Designing a nanobody against a spider cystatin domain protein

The target is a cystatin domain-containing protein from spiders (Araneae).

Target sequence: MPGATGEVKEPDENIHQITKQVKNEVQSKTGLLFDEFEPVKYRSQLVNGTNYFIKVKLAPTQHLHLKVHKSVHSRVQENFGGDVILSAFQLNKKLDDELEYFQ

Starting nanobody, numbered sequentially along the chain: QWQLVESGGGLVQAGGSLRLSCTASGFTISSKFPAWYRQTAGNEREWVAFITSDGDGTYAKSVKGRFTISRDNAKNTVYLQMNSLKPEDTAVYYCATLGGNFYPGSSIHWGQGTPVTVSS

Computed backbone of the complex, before any changes:
Amino acid sequence: MPGATGEVKEPDENIHQITKQVKNEVQSKTGLLFDEFEPVKYRSQLVNGTNYFIKVKLAPTQHLHLKVHKSVHSRVQENFGGDVILSAFQLNKKLDDELEYFQ
Amino acid sequence: QWQLVESGGGLVQAGGSLRLSCTASGFTISSKFPAWYRQTAGNEREWVAFITSDGDGTYAKSVKGRFTISRDNAKNTVYLQMNSLKPEDTAVYYCATLGGNFYPGSSIHWGQGTPVTVSS
């Protein structure tokens, strides 16, 4: 079901790991240093692999939204993590902003 | 067309204050997310302050409590009030705007910089 997006869910261990993997790239692209970078919600979209849209808390009143693609990692070396690519992100979000699909 | 012009830098004694200004032309500052960065010789630019769409400031740990970012949308200008300056605040200060969305090929739009020297 390419292009379909799922319901908004609470983060699981996979989402925590994905969020940790992309933190440094977000800091590099913006020049910002984050003391807190905690996922608080996510939704997924089945494509060739999965797109994850993740709301990340930076401070009580400051969030960002990530778009991360995780490709299929079947039948390749088990000790590699999944292929995780930071596709895009949106700064200056609030807790109550909808976690929308974005390109 | 798009320009960010910083001003207000200079030489100041430790403990003193400076107010930096950054005026945008060719675009409306309120449609972007202004930030201040600084760069010391031989180092990468480091973030100093960022202003949210609500007008709240967020600061690097090293300047929190001493620096205040603000903006005046009517003047298309963002400010950095720097109080209790220390020699380690010596740097070239850059105004920047960040777009709300980042994707491959995105970059920060930079001003030309204004030098600040804090002597002991």

Every structure and outcome described here is a prediction, and none rests on a binding measurement.

The first candidate makes the changes D54Q, L98H, F102M and I108Q, and its predicted binding is weaker than that of the starting nanobody. Originally, binder D54 in CDR2 forms a salt bridge with target K94, while the CDR3 residues L98, F102 and I108 gather around target T30, the first two also reaching L91. The candidate cannot be placed reliably on the target, perhaps because it gives up both a charge and nonpolar surface. The starting design remains the current lead.

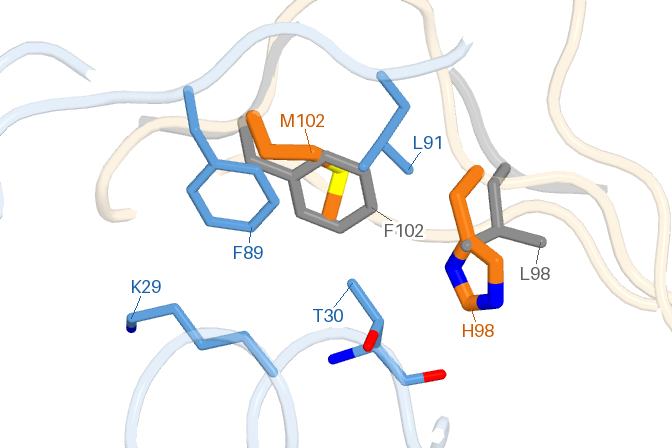
F102M and L98H near target K29, T30, F89 and L91, with old side chains in gray, new ones in orange and target residues in blue. Throughout, dashed lines are the polar contacts of just the one model drawn; some don't hold up in repeat predictions, and the text doesn't count them.

Pairing L98W with P104T in CDR3 is predicted to diminish binding. In the current lead, the leucine rests against target T30 and L91, and the proline grazes target S87. Tryptophan may be too large for the leucine's place, though there is no dependable model of the complex to show it.

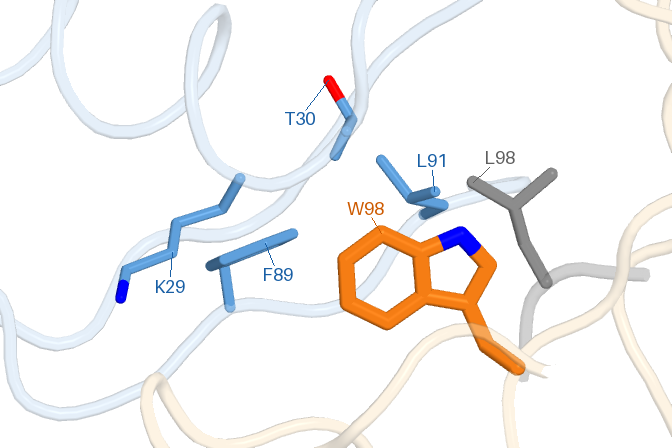
L98W beside target K29, T30, F89 and L91.

With F33H in CDR1 and N101Y in CDR3, predicted binding is weaker. The changes replace a ring that lies against target N92 and an amide that hydrogen-bonds to target Q90. Where the new side chains settle is uncertain, and either could be responsible.

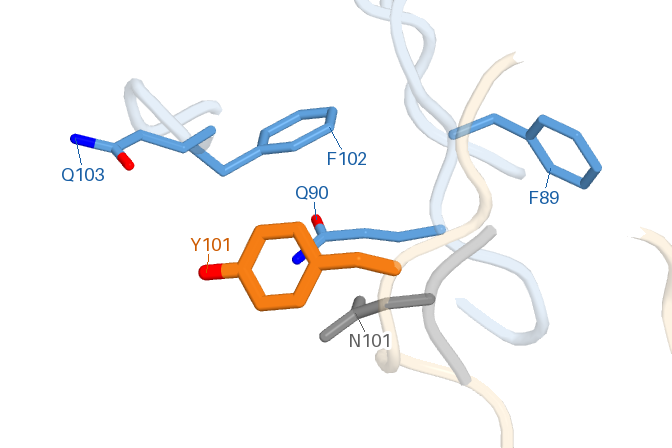
N101Y with target F89, Q90, F102 and Q103.

The CDR3 changes G99Y, N101D, F102L and P104Y are together predicted to diminish binding. This stretch of the current lead pairs its backbone with target F89 and L91, much as neighboring strands do in a sheet. No clear binding mode emerges, and replacing glycine and proline with tyrosines may disturb the loop shape that the pairing needs.

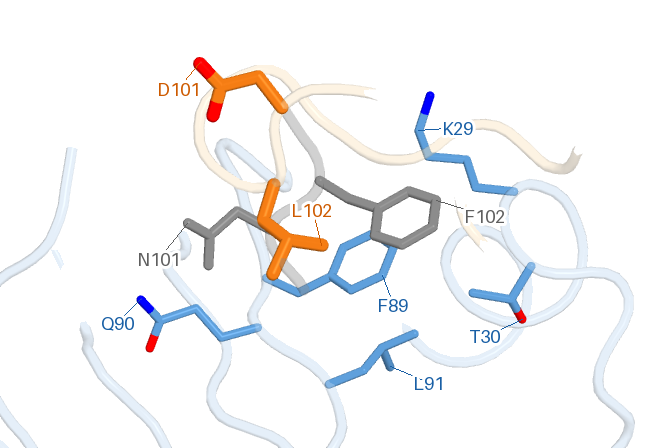
F102L and N101D among target K29, T30, F89, Q90 and L91.

Combining T52A in CDR2 with N101V in CDR3 is predicted to boost binding. Binder position 52 trades a glancing contact with target N92 for one with Q62. Valine packs against target Q90 where asparagine made a hydrogen bond, and binder F33 gains contact with target L91. Nonpolar packing may be worth more here than a hydrogen bond for which water competes. Both changes pass into the current lead.

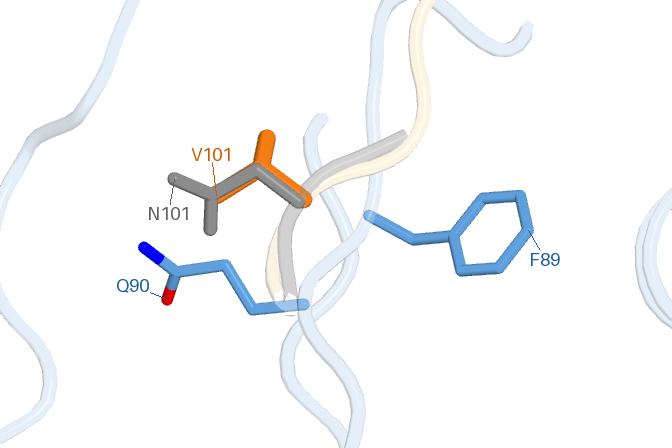
N101V next to target F89 and Q90.

The next candidate adds G57T and T58N in CDR2 and G100Q and V101M in CDR3, and predicted binding is stronger. Methionine keeps the contact with target Q90 and extends to the target's F102, an aromatic partner well suited to its flexible, sulfur-containing chain. Binder Q100 retains the backbone hydrogen bond with target L91, N58 brushes target A59 and Q62, and T57 finds no lasting partner. The longer reach at 101 plausibly helps, although binder Y103 loses a hydrogen bond to the backbone of target Q103. This candidate becomes the current lead.

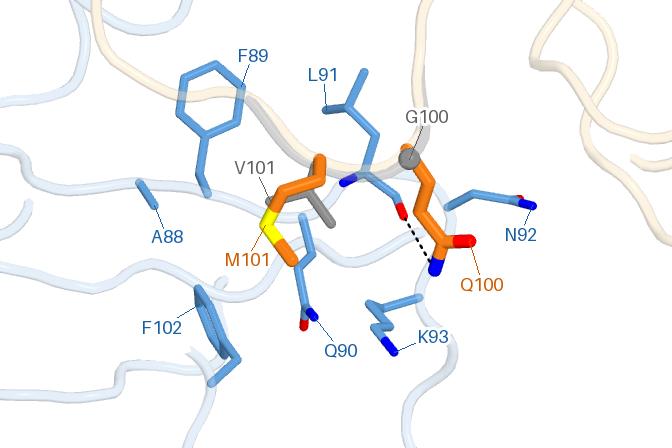
V101M and G100Q with target Q90, L91, N92 and F102.

K32E and A52T together give weaker predicted binding. Threonine packs against target Q62, which alanine only skimmed, while CDR1 position 32 makes no stable contact as either lysine or glutamate. The contacts do not explain the loss, though the charge reversal could act indirectly.

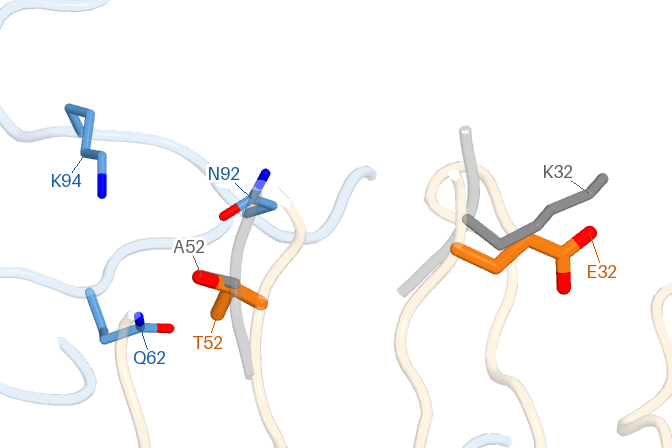
A52T and K32E, shown with target Q62, N92 and K94.

A candidate carrying A52S, D56G, N58P and Y103L is predicted to diminish binding sharply. In the current lead, binder D56 hydrogen-bonds to target T61 and forms a salt bridge with K94, while binder Y103 lies against target A88 and Q103. The new complex is unresolved, but glycine cannot supply the aspartate's side-chain interactions, and proline may also distort CDR2.

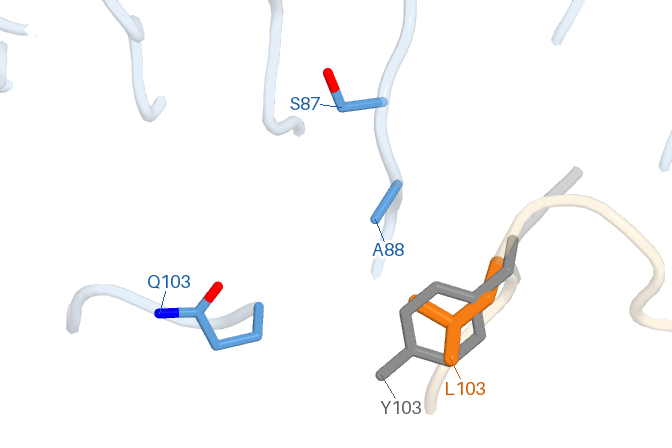
Y103L beside target S87, A88 and Q103.

With D56H and Q100W, predicted binding is much weaker, and no trustworthy arrangement is found. Histidine lacks the negative charge that pairs binder D56 with target K94. Position 100 bonds to target L91 through its backbone, which tryptophan could do in principle, although its bulk might interfere.

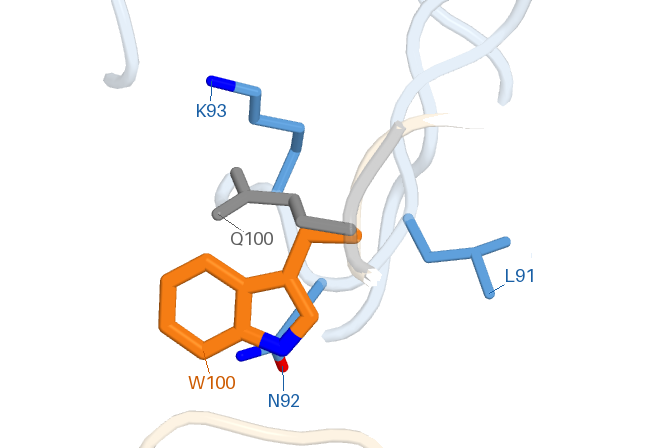
Q100W near target L91, N92 and K93.

The changes L98I and F102W are predicted to diminish binding. Isoleucine keeps the contact with target L91 and adds T30. Tryptophan preserves the backbone bond with target F89 but trades T30 and L91 for L86 and A88, while binder Y103 loses its own contact with A88. The larger ring may be crowding its neighbor out.

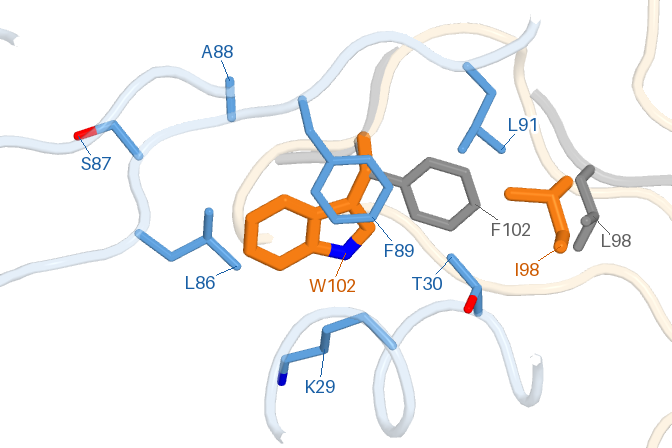
F102W and L98I among target K29, T30, L86, A88, F89 and L91.

Predicted binding is weaker when K32E and P34M in CDR1 accompany F102M and Y103R in CDR3. Methionine 102 holds on to target F89 but gives up K29, T30 and L91. Arginine hydrogen-bonds to the backbone of target Q103 without reproducing the tyrosine's packing. Elsewhere, binder F33 exchanges target N92 for L32, and binder F50 gains Q62. Neither changed CDR1 residue steadily touches the target, so any cost from them is probably indirect.

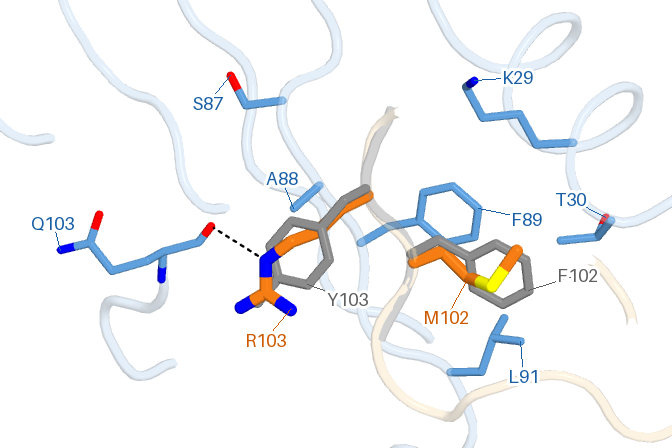
F102M and Y103R with target K29, T30, A88, F89, L91 and Q103.

Together, F50E, S53T, N58S and Y103I are predicted to diminish binding greatly. In the current lead, binder F50 sits at the edge of target L32 and Q62, and binder S53 hydrogen-bonds to target N92. A charge beside the leucine and the loss of the ring at binder 103 are both plausible costs, but the modelled complex is too uncertain to separate them.

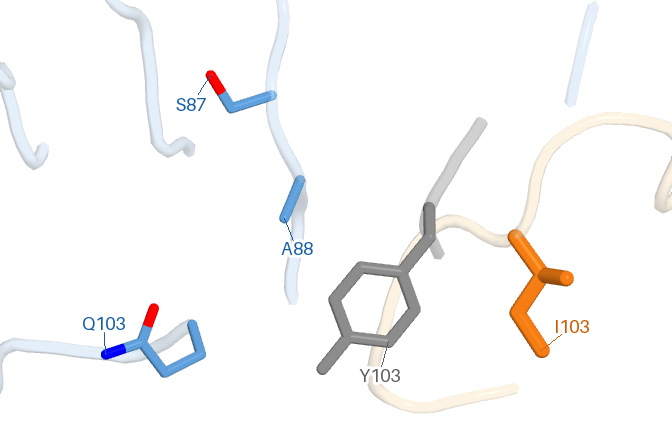
Y103I near target S87, A88 and Q103.

For D54M, D56E, Q100M and F102S, predicted binding is far weaker. Both binder aspartates form salt bridges with target K94; methionine removes one charge and glutamate moves the other outward. Serine offers little to cover target F89 and its surroundings. These are likely penalties only, since the candidate has no well-defined position on the target.

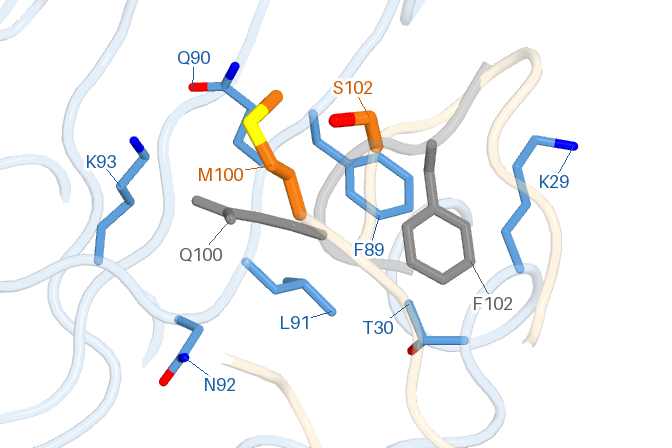
F102S and Q100M alongside target T30, F89, Q90, L91 and N92.

Introducing F50M, S53Y, L98I and P104Q is predicted to diminish binding substantially and leaves the docking in doubt. Tyrosine may not fit where the small binder S53 bonds to target N92, and losing the proline near target K29 and S87 may loosen CDR3.

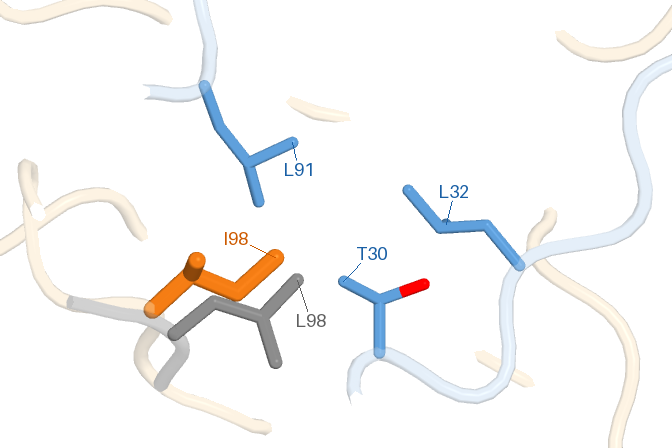
L98I beside target T30, L32 and L91.

The combination F50N, S53G, Y103P and P104S has much weaker predicted binding. It removes the binder hydroxyl that bonds to target N92 and the ring that covers target A88 and Q103. Shifting the proline one place along CDR3 could also reshape the loop, though no reliable structure is available to confirm this.

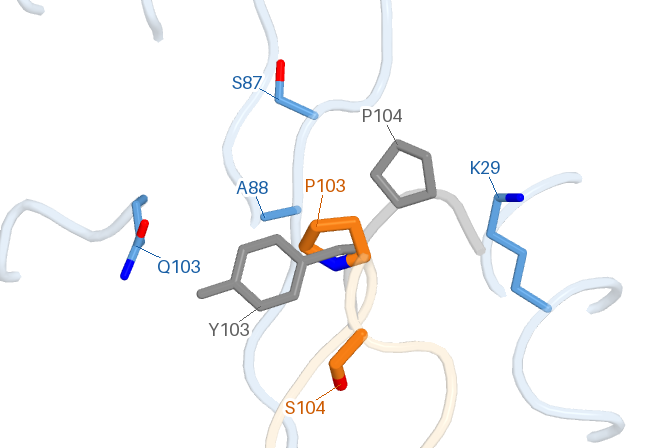
Y103P and P104S with target K29, S87, A88 and Q103.

A52T paired with F102M is predicted to boost binding greatly. Threonine packs against target Q62, where alanine made only light contact. Methionine keeps the packing and backbone bond with target F89 while releasing K29, T30 and L91. Binder F33 gains target L32, binder F50 gains Q62, and the hydrogen bond from binder S53 to target N92 now uses the serine's backbone. A flexible side chain at 102 may let CDR1 and CDR2 settle more closely. Each change appeared earlier in a candidate with weaker predicted binding, both times alongside K32E, so either their companions masked a benefit or the two work best together. The pair joins the current lead.

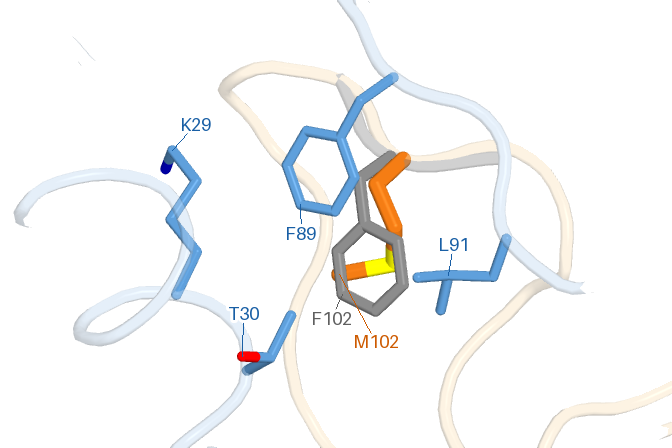
F102M among target K29, T30, F89 and L91.

With S31D and M101V, predicted binding is far weaker. Valine still touches target Q90 and F102, and CDR1 position 31 has no steady partner before or after, but binder S53 and Q100 both stop packing against target N92. These modest shifts do not fully explain so large a loss.

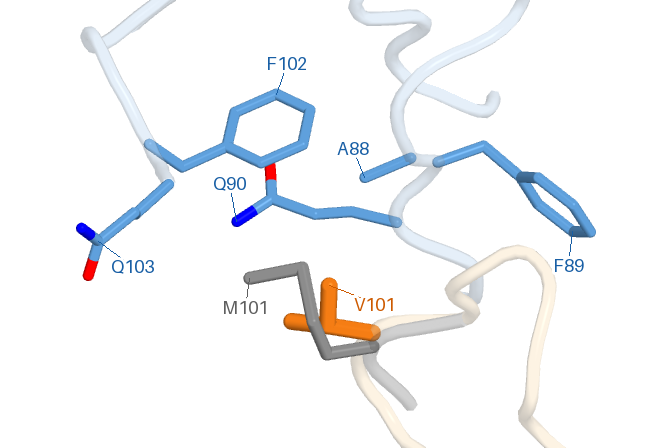
M101V near target A88, F89, Q90, F102 and Q103.

The changes D56S, N58S, Q100F and I108L are predicted to diminish binding markedly. In the current lead, binder D56 engages target T61, Q62 and K94, and binder N58 hydrogen-bonds to Q62. Binder Q100 and I108 lean on target N92 and T30, respectively. The new geometry is undetermined, but short, uncharged serines seem unlikely to sustain the polar network of CDR2.

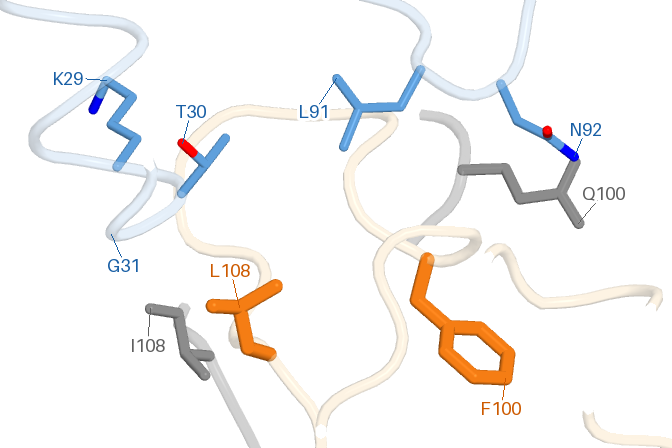
Q100F and I108L with target K29, T30, G31, L91 and N92.

S31D combined with G105D gives much weaker predicted binding. Binder D31 makes no stable contact, and D105 in CDR3 only grazes target K29, without a salt bridge. Binder L98 gains target L32, but CDR2 loses the packing of S53 on target N92 and of D54 on K94, along with the backbone hydrogen bond from T57 to Q62. S31D is shared with another large loss, which makes it a suspect, although it is never tested alone.

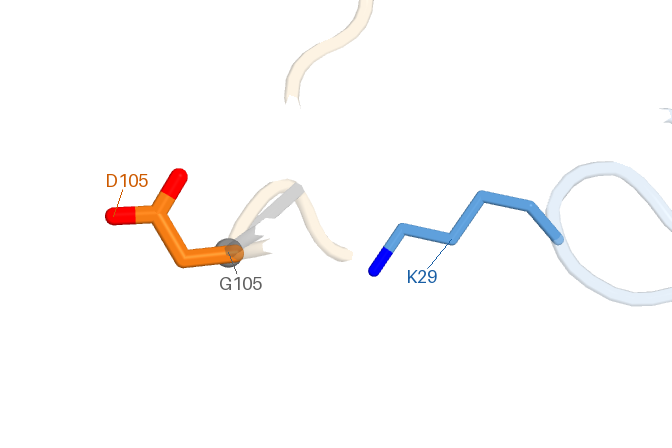
G105D beside target K29.

The best design overall carries G57T, T58N, G100Q, N101M and F102M, with position 52 back at its original threonine. Its predicted binding is far stronger than that of the starting nanobody, and its interface is modelled with confidence.

Final sequence: QWQLVESGGGLVQAGGSLRLSCTASGFTISSKFPAWYRQTAGNEREWVAFITSDGDTNYAKSVKGRFTISRDNAKNTVYLQMNSLKPEDTAVYYCATLGQMMYPGSSIHWGQGTPVTVSS

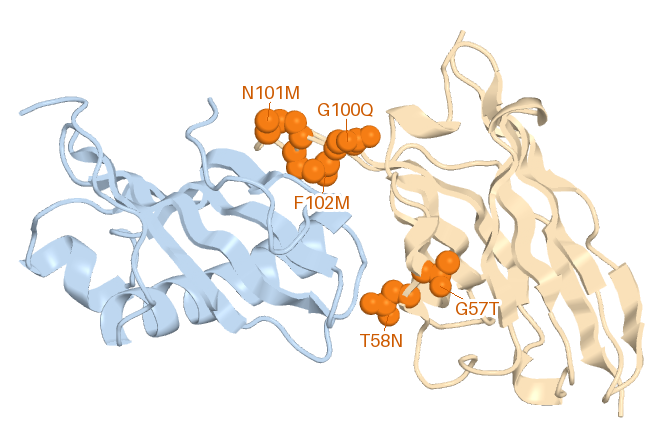
The whole final complex, with the target in pale blue, the binder in pale orange and side chains that differ from the start as orange spheres.

The predictions favor a binder whose CDR3 backbone, at positions 100 and 102, pairs with target L91 and F89. Flexible nonpolar side chains suit this stretch, with methionine at 101 against target Q90 and F102, and methionine at 102, in combination with T52, against target F89. Binder Y103 supplies a ring to cover target A88 and Q103. Around target T30, G31, L32 and L91, the favored design keeps the aliphatic L98 and I108 and the aromatic F33, F50 and framework Y37 and W47.

In CDR2, the predictions favor compact polar residues: T52 and N58 at target Q62, S53 at target N92, and aspartates at 54 and 56 near target K94, with D56 providing the salt bridge and a hydrogen bond to target T61. They disfavor candidates that replace those aspartates, S53 or Y103, put tryptophan at 98, 100 or 102, or add negative charge at binder 31 or 32. Because every candidate combines changes, these preferences are better supported as a pattern than for any single residue.